# Nanobody mutations at the surface of a Campylobacter acyl carrier protein

A helical isoleucine stands out on the target, an acyl carrier protein from Campylobacter: all three CDR loops of the starting nanobody reach it.

Target sequence: MDNNEFEKLLAKANLGKKEFSQISNTPYQTIMNWKRIDSVPDWTKPFLENHLKVKSYEQIKEIVFKIEKP

Starting nanobody: QVQLQESGGGLVQAGGSLRLSCAASRSISGVVMENWYRQPPGMQRELVATIRKSGKLDYADSVKGRFTISRDRARNTVYLQMNSLKPEDTGVYYCNAVVTKGILYDLEDYWGQGTQVTVSS

Numbering is sequential along each chain. Every structure and binding effect described here comes from a prediction model, and none is measured.

The target's Ile37 meets the binder's Val32 and Met33 (CDR1), Arg52 (CDR2) and Leu107 (CDR3). The binder's Ile103 and Leu104 make backbone hydrogen bonds to the target's Trp43 and Trp34, respectively. Each variant mutates the current lead, initially the starting nanobody, and is compared with it.

## 1. p.Leu107Phe

With p.Leu107Phe, predicted affinity falls sharply. The CDR3 leucine rests against the target's Asn33 and Ile37, whereas the variant cannot be placed reliably. The rigid ring may be too bulky here.

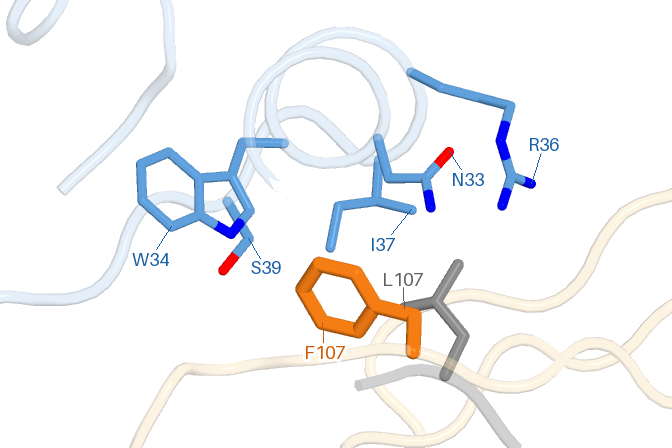
The p.Leu107Phe site near target Asn33, Arg36 and Ile37, with the old side chain gray, the new one orange and target residues blue. Throughout, dashed lines are the polar contacts of just the one model drawn; only those that persist from model to model count as bonds in the text.

## 2. p.Met33Ala

The p.Met33Ala variant is predicted to bind more weakly. Methionine gives CDR1 a nonpolar contact with the target's Ile37, which alanine is probably too short to supply. The variant's position on the target is uncertain.

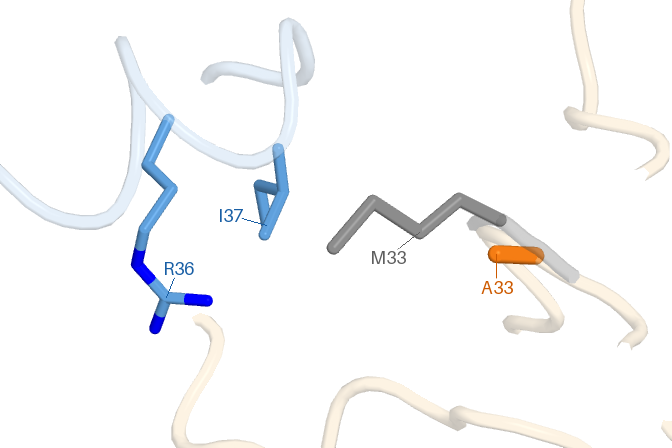
The p.Met33Ala site with target Arg36 and Ile37.

## 3. p.Tyr105Asp

By the model, p.Tyr105Asp makes binding less likely. The CDR3 tyrosine lies along the target loop at Ser39, Val40 and Pro41. No dependable complex emerges with aspartate, whose small, charged side chain seems a poor substitute for a broad ring.

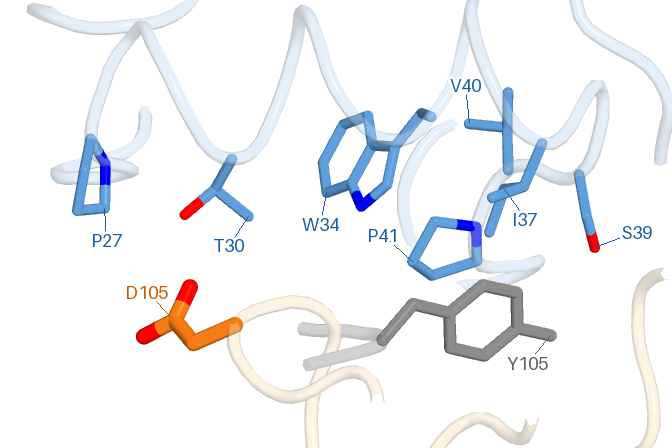
The p.Tyr105Asp variant laid onto the earlier design's pose, near target Ser39, Val40 and Pro41.

## 4. p.Tyr105Leu

Predicted affinity falls with p.Tyr105Leu. Leucine is nonpolar, yet the tyrosine's contacts with the target loop give way to an uncertain arrangement. Hydrophobic character alone appears insufficient.

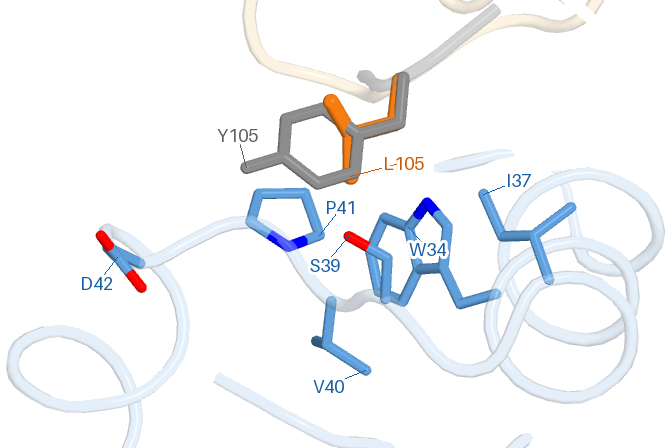
The p.Tyr105Leu site beside target Ser39, Val40 and Pro41.

## 5. p.Ile103Pro

The p.Ile103Pro variant is predicted to bind more tightly and becomes the current lead. Both residues make a backbone hydrogen bond to the target's Trp43, so this contact does not explain the gain. Proline restricts backbone rotation and may hold CDR3 in a suitable shape.

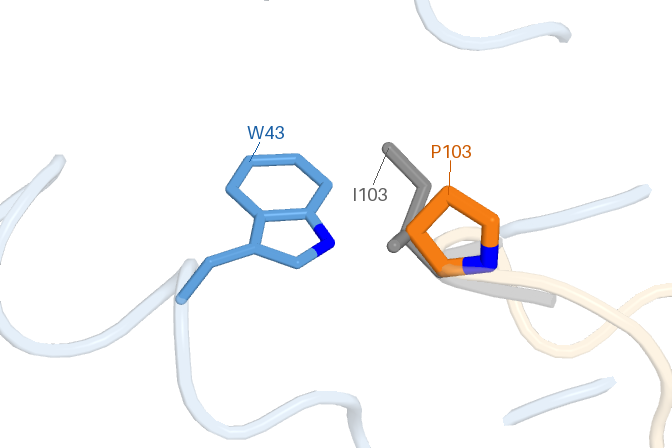
The p.Ile103Pro site with target Trp43.

## 6. p.Tyr105Leu

On the Pro103 background, p.Tyr105Leu is predicted to weaken binding. Leucine reaches the same target residues as tyrosine: Ser39, Val40 and Pro41. A flat aromatic face probably covers them better than a branched chain does.

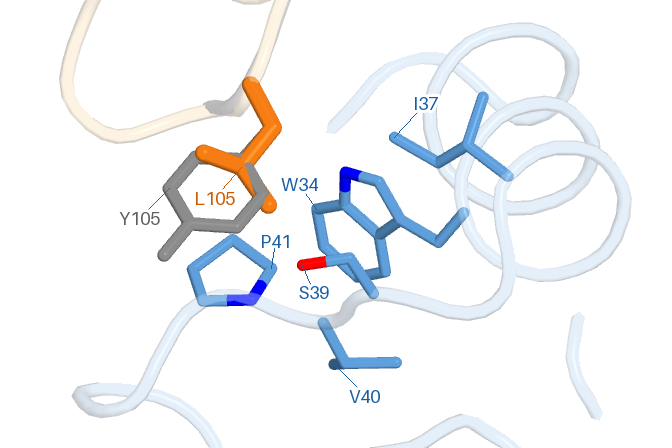
The p.Tyr105Leu site against target Ser39, Val40 and Pro41.

## 7. p.Arg52Lys/p.Leu104Ile/p.Tyr105Thr

The combination p.Arg52Lys/p.Leu104Ile/p.Tyr105Thr is far less likely to bind, by the model. In the current lead, Arg52 only grazes the target's Arg36, Ile37 and Asp38, Leu104 bonds to target Trp34 and leans on Trp43, and Tyr105 covers the loop. The variant has no reliable placement. Losing the ring is a plausible cause, though no mutation is isolated.

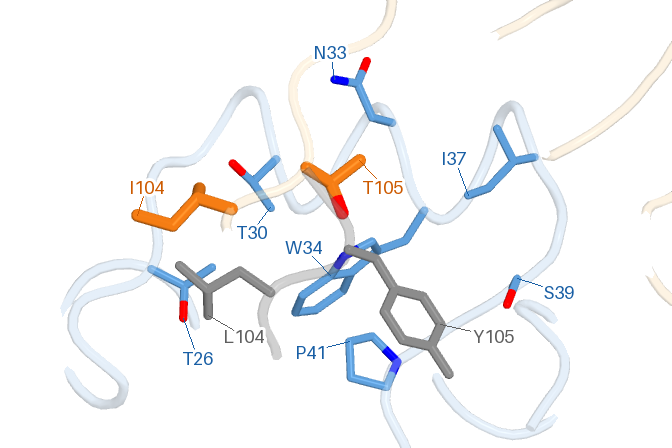
The p.Leu104Ile and p.Tyr105Thr sites near target Trp34, Ser39 and Pro41.

## 8. p.Leu104Arg

Predicted affinity is about unchanged by p.Leu104Arg, and the lead keeps leucine. Arginine retains the backbone hydrogen bond to the target's Trp34 and trades contact with Trp43 for contact with Pro27. A main-chain bond can survive a change of side chain, which may explain the tolerance.

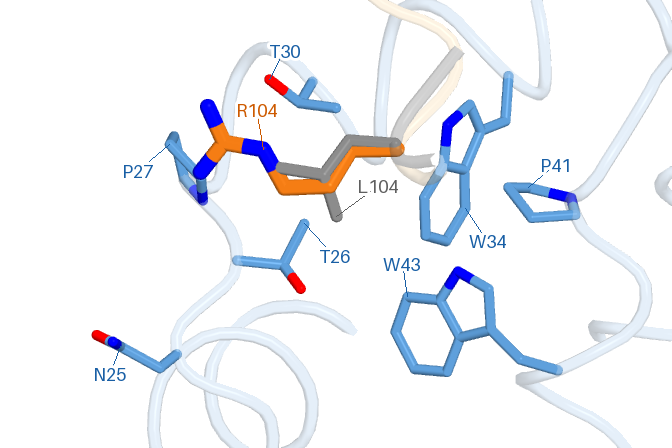
The p.Leu104Arg site with target Pro27, Trp34 and Trp43.

## 9. p.Val98Asp/p.Leu104Tyr/p.Leu107Glu

With p.Val98Asp/p.Leu104Tyr/p.Leu107Glu, the nanobody is predicted to bind much more weakly. Val98 brushes the target's Arg36 and Ile37, Leu104 meets both tryptophans, and Leu107 meets Asn33 and Ile37; none of their replacements can be located with confidence. Carboxylates beside the nonpolar Ile37 could be costly to strip of water, but the three effects are inseparable.

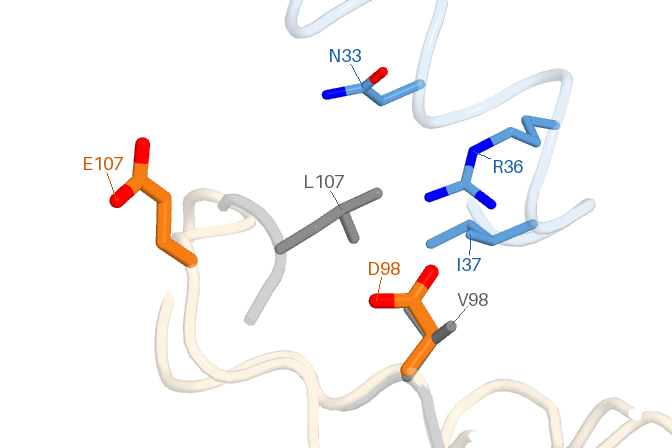
The p.Val98Asp and p.Leu107Glu sites, with the variant laid onto the earlier design's pose, near target Asn33, Arg36 and Ile37.

## 10. p.Met33Leu/p.Pro103His/p.Tyr105Asn

Predicted affinity drops steeply for p.Met33Leu/p.Pro103His/p.Tyr105Asn. In the current lead, Met33 touches the target's Arg36 and Ile37, Pro103 bonds to Trp43, and Tyr105 spans the loop. The variant's binding mode is unresolved. Losing proline's rigidity and losing tyrosine's surface may both contribute.

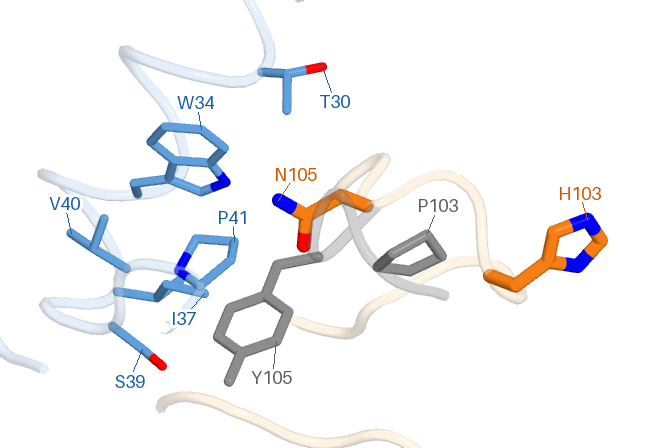
The p.Pro103His and p.Tyr105Asn sites near target Trp34, Val40 and Pro41.

## 11. p.Tyr105Gly/p.Asp106Ser/p.Leu107Arg

The model rates p.Tyr105Gly/p.Asp106Ser/p.Leu107Arg as much less likely to bind. Asp106 has only a marginal contact with the target's Thr30, but its neighbours cover the loop and Ile37. Glycine removes the ring and arginine brings charge to a nonpolar contact. Either could account for the lack of a credible complex.

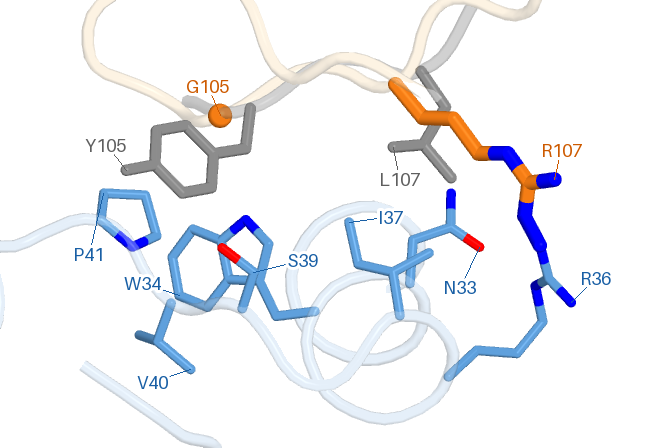
The p.Tyr105Gly and p.Leu107Arg sites near target Asn33, Ile37 and Pro41.

## 12. p.Met33Val

The p.Met33Val variant is predicted to bind more weakly. Valine still meets the target's Ile37 but loses methionine's contact with Arg36, suggesting that reach matters here.

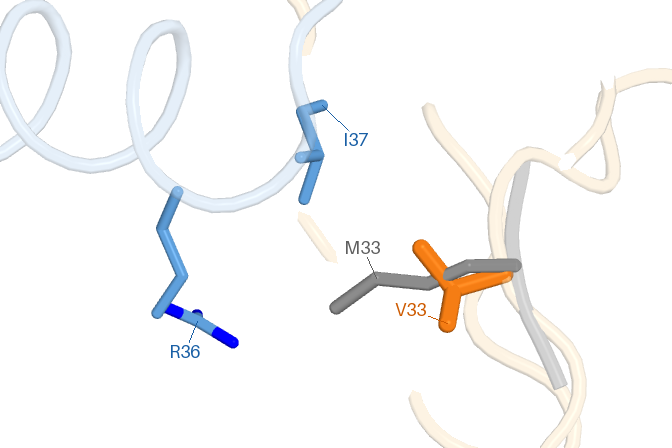
The p.Met33Val site beside target Arg36 and Ile37.

## 13. p.Met33Trp

For p.Met33Trp, predicted affinity falls. Tryptophan touches the target's Arg36 and Ile37, as methionine does, so reach is not enough. Taken with alanine and valine, this suggests that a long, slender, flexible chain fits best.

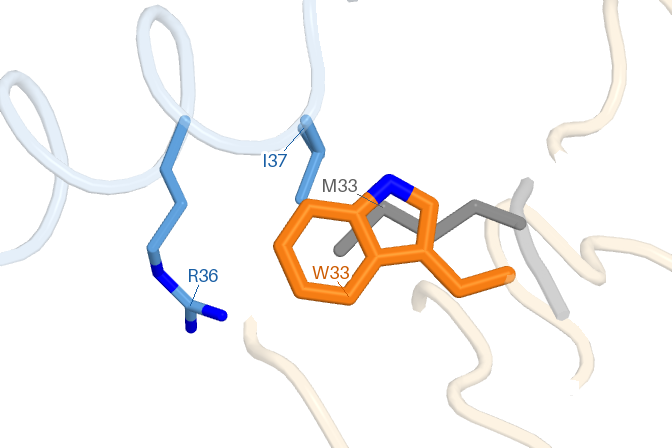
The p.Met33Trp site against target Arg36 and Ile37.

## 14. p.Pro103Val

Binding is less likely with p.Pro103Val, by the model, although the backbone hydrogen bond to the target's Trp43 persists. Valine and isoleucine both trail proline, consistent with a benefit from backbone constraint.

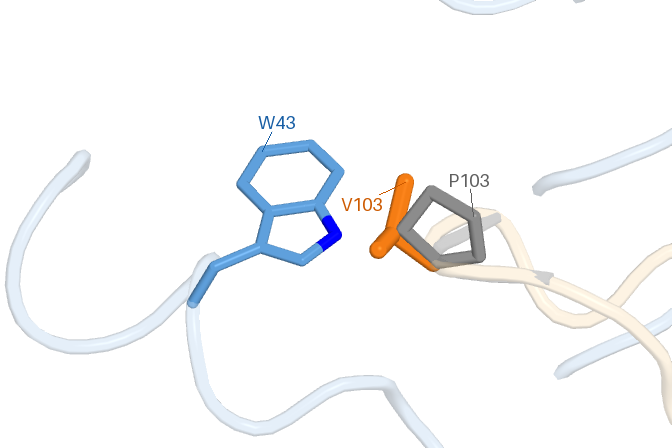
The p.Pro103Val site with target Trp43.

## 15. p.Asp109Glu

Predicted affinity rises with p.Asp109Glu, and this variant becomes the current lead. The CDR3 aspartate has no stable target contact, whereas glutamate forms a salt bridge with the target's Arg36. One extra methylene apparently brings the same charge within range.

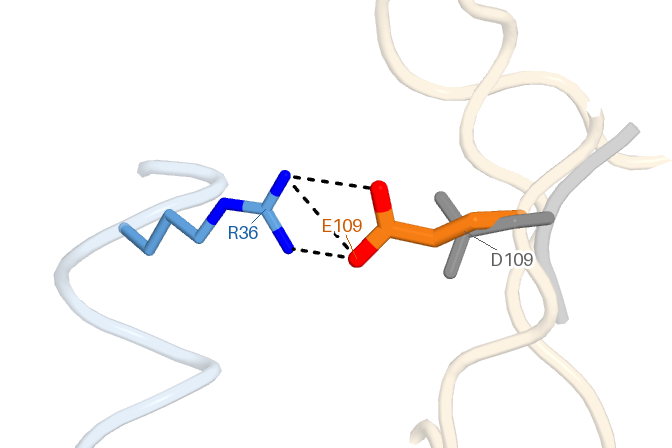
The p.Asp109Glu site with target Arg36.

## 16. p.Val32Ala

The p.Val32Ala variant is predicted to bind about as tightly as the current lead, which stays in place. Alanine preserves valine's contact with the target's Ile37, so the extra methyl groups seem dispensable.

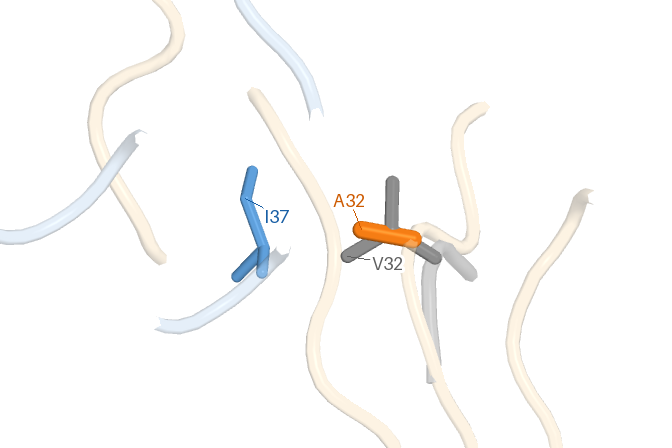
The p.Val32Ala site with target Ile37.

## 17. p.Asn96Arg/p.Thr100Pro/p.Tyr105Asn

Much weaker binding is predicted for p.Asn96Arg/p.Thr100Pro/p.Tyr105Asn. Asn96 and Thr100 just skim the target's Arg36 and Ile37, respectively, while Tyr105 lies on the loop. The variant cannot be positioned reliably. Repulsion from target Arg36, a distorted CDR3 and the missing ring are all possible causes.

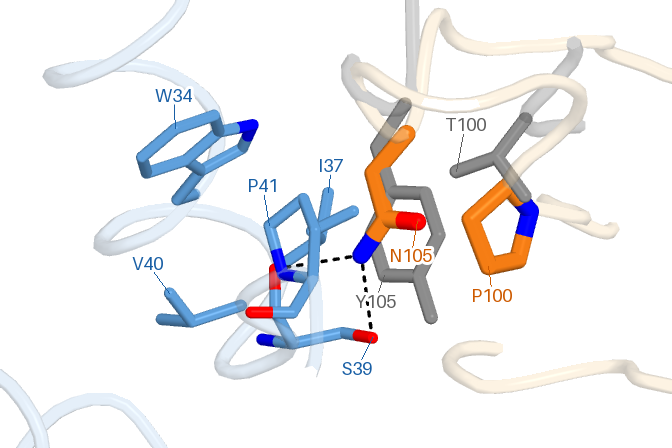
The p.Thr100Pro and p.Tyr105Asn sites near target Ile37, Val40 and Pro41.

## 18. p.Gly30Asn/p.Val32Ala/p.Arg52Phe

The p.Gly30Asn/p.Val32Ala/p.Arg52Phe variant is predicted to bind more tightly and takes over as the current lead. Binder position 30 has no lasting target contact before or after, and position 32 still touches the target's Ile37. Arg52's hydrogen bonds to the backbone of target Arg36 and Ile37 give way to phenylalanine packing against Ile37 and Asp38. Since p.Val32Ala alone changes little, the new ring is a plausible contributor, but its effect is not isolated.

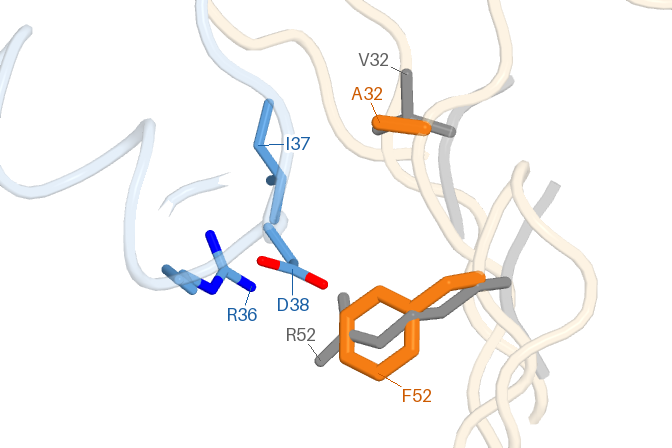
The p.Val32Ala and p.Arg52Phe sites with target Arg36, Ile37 and Asp38.

## 19. p.Leu107Phe

On this background, p.Leu107Phe greatly lowers predicted affinity. Phenylalanine keeps leucine's contacts with the target's Asn33 and Ile37 and adds Arg36, but the binder's Leu104 loses its packing against target Trp43. The larger ring may shift CDR3, gaining a local contact at the expense of the overall fit.

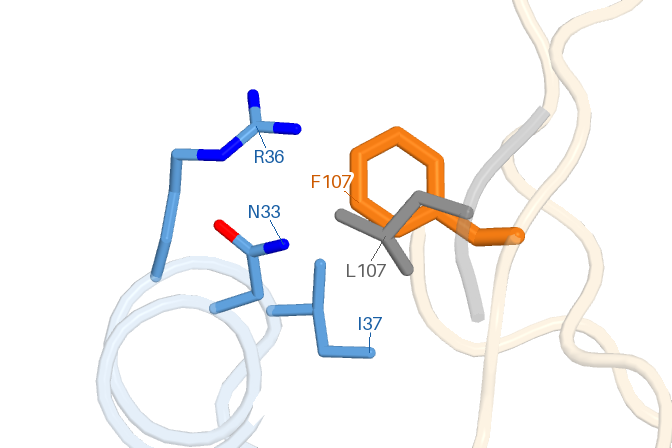
The p.Leu107Phe site against target Asn33, Arg36 and Ile37.

## The best design and what the target favors

The best design is variant 18, carrying p.Gly30Asn/p.Val32Ala/p.Arg52Phe/p.Ile103Pro/p.Asp109Glu. It is predicted to bind far more tightly than the starting nanobody, with moderate confidence in the modelled interface. In this complex, the binder's unmutated Lys56 forms a salt bridge with the target's Asp38, and Tyr105 also touches target Trp34.

Final sequence: QVQLQESGGGLVQAGGSLRLSCAASRSISNVAMENWYRQPPGMQRELVATIFKSGKLDYADSVKGRFTISRDRARNTVYLQMNSLKPEDTGVYYCNAVVTKGPLYDLEEYWGQGTQVTVSS

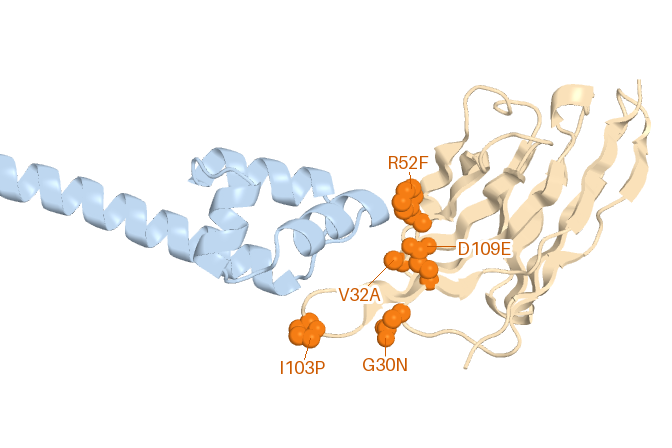
The whole final complex, with the target pale blue, the binder pale orange and side chains that differ from the start as orange spheres.

The predictions favor closely fitted nonpolar side chains around the target's Ile37: flexible methionine at binder position 33, leucine at 107, and alanine or valine at 32. Phenylalanine at 52 is compatible with this cluster. At its edge, binder position 109 needs an acid long enough to reach target Arg36, while Lys56 complements target Asp38.

In CDR3, the predictions favor tyrosine at 105 over the target's Ser39–Pro41 loop, proline at 103, and backbone hydrogen bonds from 103 and 104 to the target's tryptophans. Position 104 accepts leucine or arginine. They argue against replacing Tyr105 with a nonaromatic residue, shortening or greatly enlarging Met33, and putting phenylalanine at 107. Charge at 107 also looks unfavorable, although it appears only alongside other mutations.